The target is ribulose phosphate epimerase from Acidimicrobiales, and the binder is a nanobody; residues are numbered sequentially along each chain.

Target sequence: MTEISAQKHDSYPGFPGVERYGAERSPEDERAHRKEMCALGYRIFGAQRWGQLGDGHVSARDPILTDHFWLLDWGVAFSAATPDRLVLVGPGGDVMDEDGNPTGAVNTAGYNIHAPLLEARPDVVSACHTHTAYGTPWSANVEPFRALSQESTAFVFDQALFDDEEVEVLSVEGGKRIAAAMGDAKFCILRNHGSLTVGRTVEEAVGWFVMAERVAEVHVKAPNGKAISDGAAAVAAATMSTDLTGWRVFQWLRRSVLDG

Starting nanobody, the first reference: QVQLQESGGGLVQAGGSLRLSCAASGSTRRIIQMGWYRQAPGKQRELVAVIRPDLTDYADSVKGRFTISRDNAKNTVYLQMDSLRPEDTAVYYCNAVSVRGELKDYWGQGTQVTVSS

Co-folded model of the target and the binder:
Amino acid sequence: MTEISAQKHDSYPGFPGVERYGAERSPEDERAHRKEMCALGYRIFGAQRWGQLGDGHVSARDPILTDHFWLLDWGVAFSAATPDRLVLVGPGGDVMDEDGNPTGAVNTAGYNIHAPLLEARPDVVSACHTHTAYGTPWSANVEPFRALSQESTAFVFDQALFDDEEVEVLSVEGGKRIAAAMGDAKFCILRNHGSLTVGRTVEEAVGWFVMAERVAEVHVKAPNGKAISDGAAAVAAATMSTDLTGWRVFQWLRRSVLDG
Amino acid sequence: QVQLQESGGGLVQAGGSLRLSCAASGSTRRIIQMGWYRQAPGKQRELVAVIRPDLTDYADSVKGRFTISRDNAKNTVYLQMDSLRPEDTAVYYCNAVSVRGELKDYWGQGTQVTVSS
């Protein structure tokens, strides 16, 4: 039998020199971890030269105040992101430090996209969006990814398309429509705008975002490519589309950005 | 979340036929494989047949007698069981394999097939 089965699927849950995937933490240690990973996510994006025009945001749901989330303080360059430069955003849009004192500001479109999405998706810890060299051009085709490459098999069974011309998200109502279009997917193409990813960890959302950019590059460069058959794509997706894979991509990015 | 509902079980004489159906609902777009398992009293659950877009496969004990097929429009998988034998008597479970964050197996509640001699 050549069946795919969760019981027979063996996945090593680690990466050298990193706390294993799924490690449990106290709420305080989890908060610190999410803030650190969020700051690293911004720095990874900054290393790609993303966010330089004030676009883009990486969110991290607070594990203690679970209706709150962290974003980079408005005006801080992605390359300068640190945990101390993140600000906490409450359910009414109030911006504060972790003691609840009013401080800082956030990108209004960032709030409008992330707040409704995190509210609709209690399973989501992090969302990522920024304008990029390939994701943004691909979004103008108003088409989902096809299975053109190994990496594309991570998305083809778990993607959405926001086919709405609201490229400037002026209110949370626009974010609610994005969340509805995304449904339970981890990846969404926002037409004429760019890519949006989510994850159950910050690492997953960031890893998916950079991987999606690589897939978008393939689509832009090989628009008439022959897709992998649905059956072969399904076999690859059994590994490629798991959150562990997204988490590992982050570890490779961290290593290359920090070590390189 | 995926929900699976089997139907079509029953009592049949040896040499007869039955057709099982399994309708999938919920987050069906993430289903990458469907299949049928069976479990006889006192035995382990065993794979009977599996279907993916370009693959069907069968346990040796049912090859040539059972046929799995799928209607994508209805999100329904079928198991046509011909030349039934008493040893085919079991509860038959529909299975769906989905990938959303992690690889998961989903199961129906099962349908009884009883083959009398």

The structures and the binding outcomes described here were all calculated; none was measured in a laboratory.

The first step combined three edits, R52E + D54K + G101A. In CDR2 of the reference, R52 hydrogen-bonded to the backbone of the target's T2 and packed against its I4, while D54 lay against the target's G231. In CDR3, G101 shared a backbone-to-backbone hydrogen bond with the target's D243. The triple edit was predicted to destabilize the complex strongly, so the reference stayed as it was. The altered design gave no reliable bound model, so its new contacts cannot be read. Two of the edits reversed a side chain's charge, which may have disturbed the fit, but the three effects cannot be separated.

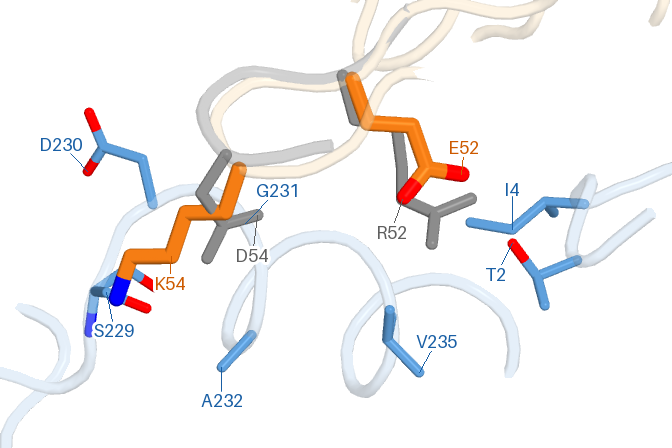
R52E and D54K in CDR2, laid onto the earlier design's pose, with the old side chains in gray, the new ones in orange and target residues including T2, I4, D230 and G231 in blue. The close-ups each come from a single predicted structure, whose polar contacts are dashed; the text goes by what most predictions agree on, which may be fewer bonds.

The next step was L55I, also in CDR2. L55 sat at the edge of the interface, only just reaching the target's T2. Exchanging it for isoleucine was predicted to leave the stability of the complex about the same, and the reference was kept. In the model I55 rested on the target's G231, and the neighboring D54 gained a hydrogen bond to that glycine's backbone. Leucine and isoleucine are similar in size and equally nonpolar, which probably explains the small effect.

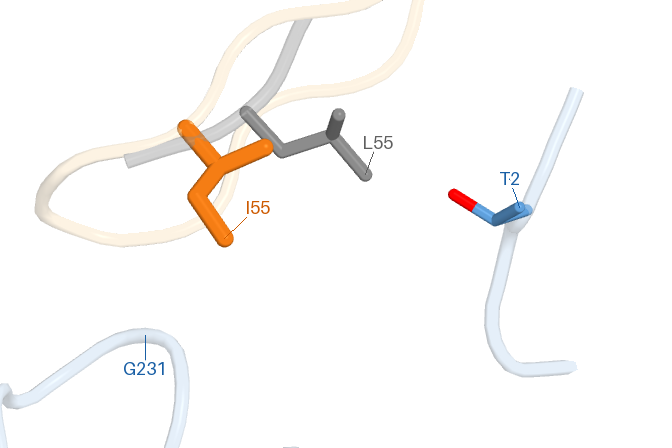
L55I in CDR2, shown with the target's T2 and G231.

T28I tested a CDR1 position where the threonine had no lasting contact with the target. The computed stability hardly moved, and the reference again stood. I28 found no steady contact either, so the edit likely changed a side chain that the target does not sense.

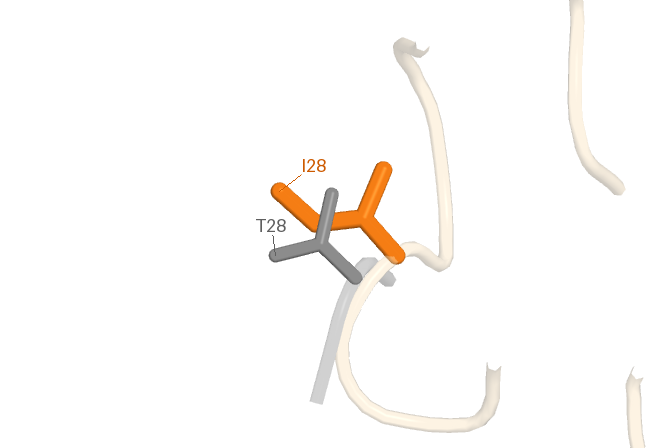
T28I in CDR1, with no target residue close enough to be drawn.

P53F returned to CDR2, where P53 packed against the target's D230 and G231. This edit was predicted to stabilize the complex, a plain gain, and F53 was carried into the new reference. The phenylalanine still packed on D230 but now also covered the target's F157 and A234. Nearby, R52 reached V235, D54 hydrogen-bonded to the backbone of G231, and L55 packed on G231; in CDR1, S27 lost its hydrogen bond to D184. A large aromatic side chain probably suits this patch because it can cover more nonpolar surface than proline.

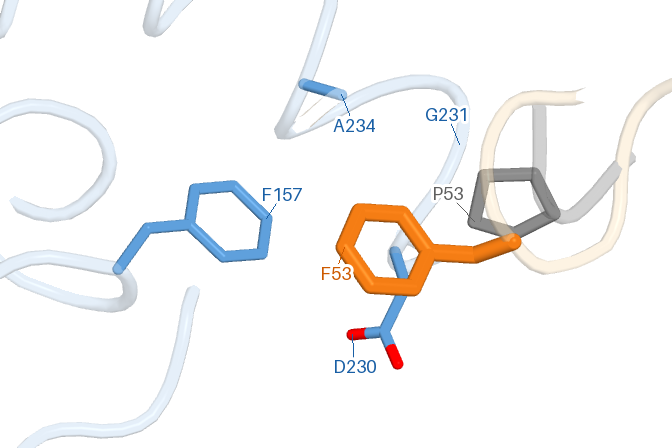
P53F in CDR2, shown with the target's F157, D230, G231 and A234.

V50K changed the first part of CDR2, where V50 made slight contact with the target's E3. A lysine there could in principle pair with that acid. It did so in the model, forming a salt bridge with E3 and packing on M1, yet the edit was predicted to destabilize the complex severely and was not kept. Q33 no longer packed on I4, nor L47 on E3. The likeliest reason is that a long, charged side chain fits poorly where a small nonpolar one had been, at a cost the new salt bridge did not repay.

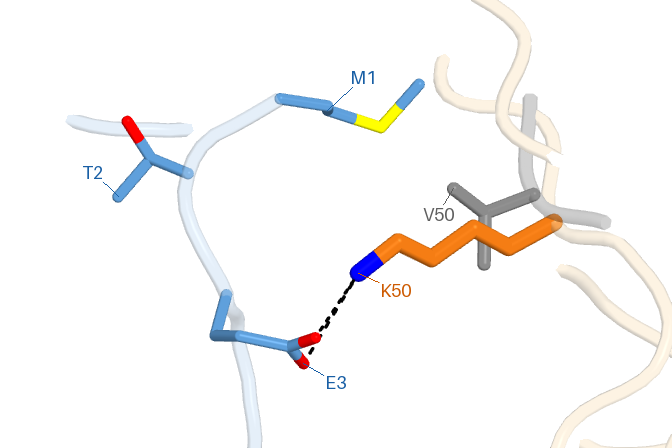
V50K in CDR2, shown with the target's M1, T2 and E3.

V99S moved to CDR3. V99 packed against the target's S241 and T242, and serine would be smaller and more polar. The edit was predicted to destabilize the complex by a large margin, leaving the reference unchanged. No trustworthy bound arrangement emerged, so the new contacts are unknown; the loss of nonpolar bulk is a plausible cause.

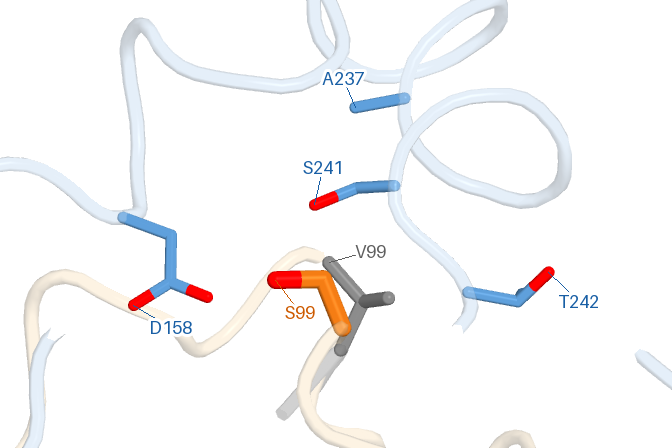
V99S in CDR3, shown with the target's D158, A237, S241 and T242.

Q33V + R100H paired a CDR1 edit with one in CDR3. Q33 packed on the target's E3 and I4 and hydrogen-bonded to the backbone of I4. R100 formed a salt bridge with D184, although the target's R121, of like charge, was close by. Together the edits were predicted to destabilize the complex, and neither was adopted. V33 kept only the packing on I4, while H100 hydrogen-bonded to D158 and to the backbone of D184. Valine's side chain cannot hydrogen-bond as glutamine's did, which may have contributed, but the pair does not show how much each edit mattered.

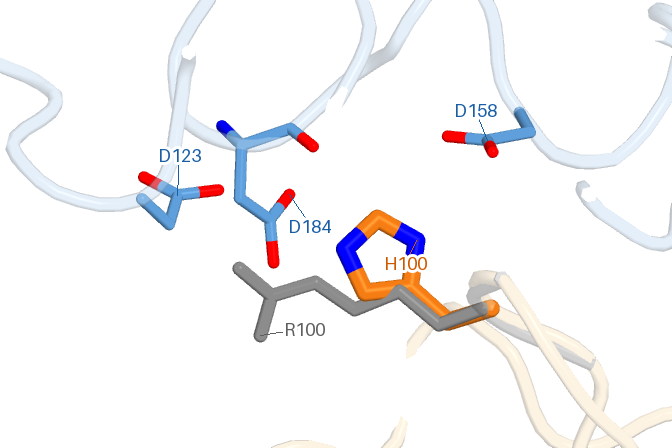
R100H in CDR3, shown with the target's D123, D158 and D184.

R52M + V99I joined CDR2 and CDR3. By now R52 packed on the target's M1, I4 and V235 as well as hydrogen-bonding to the backbone of T2; V99 still packed on S241 and T242. The pair was predicted to stabilize the complex, clearly enough to become the new reference. M52 gave up the hydrogen bond but kept all three packing partners, and I99 kept both of its own. Uncharged, nonpolar side chains probably suit these contacts well, though the gain cannot be divided between the two edits.

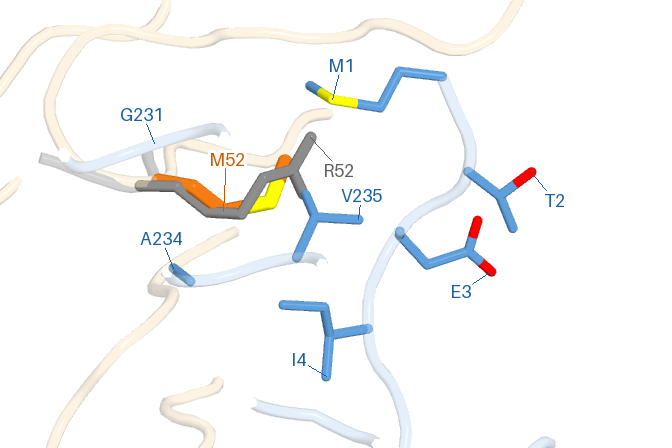
R52M in CDR2, shown with target residues including M1, T2, I4 and V235.

D57E lengthened an acidic side chain near the end of CDR2, where D57 packed on the target's M1. E57 also reached T2, packing on it and hydrogen-bonding to both its side chain and its backbone. Even so, the edit was predicted to be close to neutral, and the reference did not change. V50 lost its packing on E3 while Y37 gained contacts there, so the contacts alone do not settle why the additions brought no clear benefit.

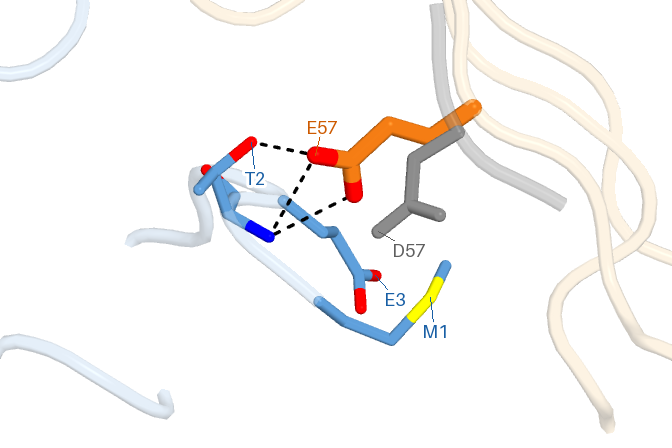
D57E in CDR2, shown with the target's M1, T2 and E3.

R29N + D57E + S98T tried that same glutamate alongside two other edits. R29, in CDR1, had a salt bridge with the target's D184; S98, in CDR3, had no steady target contact. This combination was predicted to stabilize the complex, and all three edits entered the reference. E57 made the same contacts with T2 as before, N29 and T98 touched nothing steadily, and R30 gained a hydrogen bond to the backbone of F157. Since D57E alone had been about neutral, the gain seems to need one or both of its companions, but the contacts do not show how.

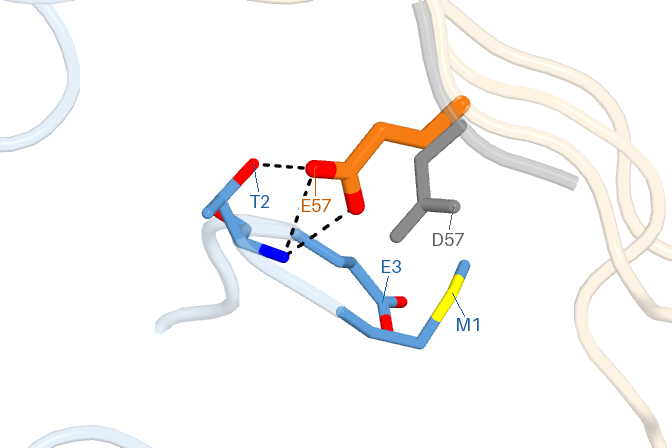
D57E in CDR2, from the step that also changed R29 and S98, shown with the target's M1, T2 and E3.

L103P concerned a CDR3 leucine packed among the target's I4, A6, H9 and A238. The proline was predicted to destabilize the complex, and L103 was retained. P103 kept its contacts with H9 and A238 but lost those with I4 and A6. Its smaller side chain probably fills this largely nonpolar site less completely.

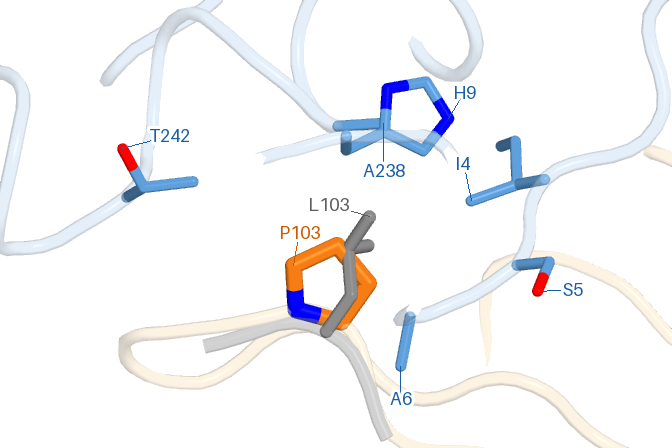
L103P in CDR3, shown with target residues including I4, A6, H9 and A238.

G101R put a long, positively charged side chain where G101 had only its backbone hydrogen bond with the target's D243. The edit was predicted to destabilize the complex, and the reference held. The backbone bond survived, and R101 even gained a salt bridge with D123, but it also lay near R121 and R200. Repulsion from those two arginines is a likely part of the cost.

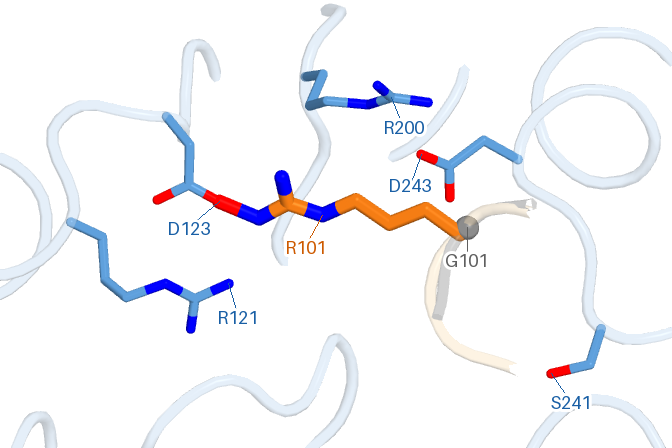
G101R in CDR3, shown with the target's R121, D123, R200, S241 and D243.

F53P + K104N + D105E restored the original proline in CDR2 and altered two CDR3 neighbors. F53 packed on the target's F157, D230, G231 and A234; K104 made only marginal contact with A6; D105 hydrogen-bonded to the backbone of A6. The trio was predicted to destabilize the complex greatly and was dropped. P53 retained only D230, N104 had no steady contact, and E105 preserved the hydrogen bond. Losing the aromatic surface probably contributed, in keeping with the earlier gain from P53F, but the other two edits may share the blame.

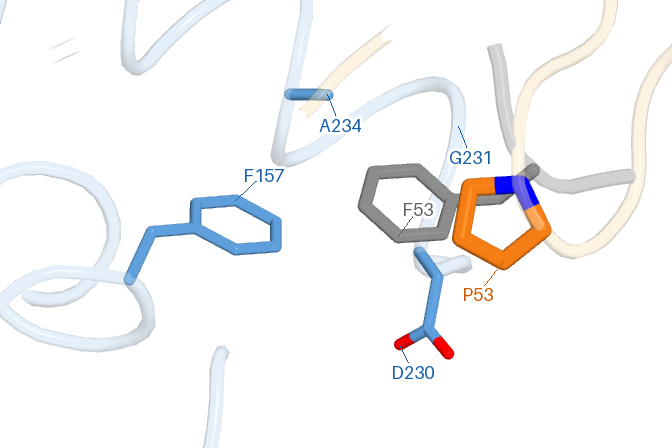
F53P in CDR2, shown with the target's F157, D230, G231 and A234.

R100I + E102S removed two charges from CDR3. R100 had salt bridges with the target's D123 and D184 but sat near R121 and R200; E102 had no steady contact. The predicted stability was about the same, so the reference remained. I100 made only faint contact with D184 and R200. Perhaps losing the attraction to the acids was offset by relief from the nearby arginines.

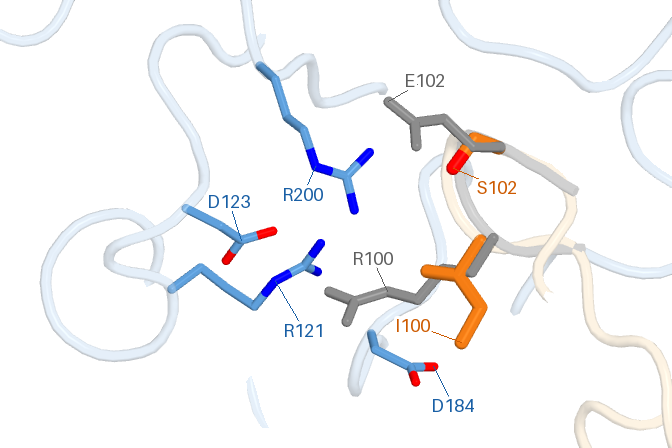
R100I and E102S in CDR3, shown with the target's R121, D123, D184 and R200.

The best design is therefore the reference set by R29N + D57E + S98T, which also carries P53F, R52M and V99I. It is predicted to bind far better than the starting nanobody.

Best design: QVQLQESGGGLVQAGGSLRLSCAASGSTNRIIQMGWYRQAPGKQRELVAVIMFDLTEYADSVKGRFTISRDNAKNTVYLQMDSLRPEDTAVYYCNAVTIRGELKDYWGQGTQVTVSS

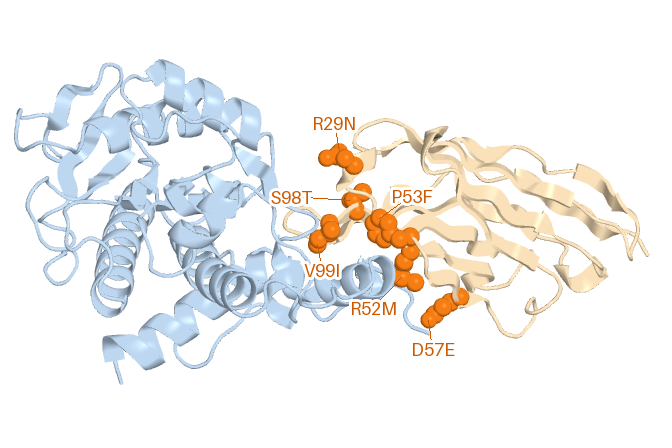
The whole complex of the best design, with the target in pale blue, the nanobody in pale orange and the side chains that differ from the start as orange spheres.

The predictions favor a binder that covers this target's nonpolar patches closely and places charge sparingly. Position 53 wants a large aromatic side chain over F157 and A234, and 103 wants leucine's bulk among I4, A6, H9 and A238. Position 99 appears to need a branched nonpolar residue, not serine. Position 52 accepts methionine, though its benefit was seen only together with V99I. At position 50 a small nonpolar residue is preferred to lysine, even with E3 in reach, and at 101 glycine is safer than arginine beside R121 and R200. Glutamine at 33 is worth keeping for its hydrogen bond to I4, with less certainty because it was tested only in a pair. Glutamate at 57 gains contacts with T2 but is no improvement by itself. Positions 28 and 55 tolerated the single changes tried, and R100 could be replaced, alongside E102S, at little predicted cost. The broader caution is that a new salt bridge or hydrogen bond does not guarantee a better predicted complex: what surrounds it, and what is given up for it, matter as much.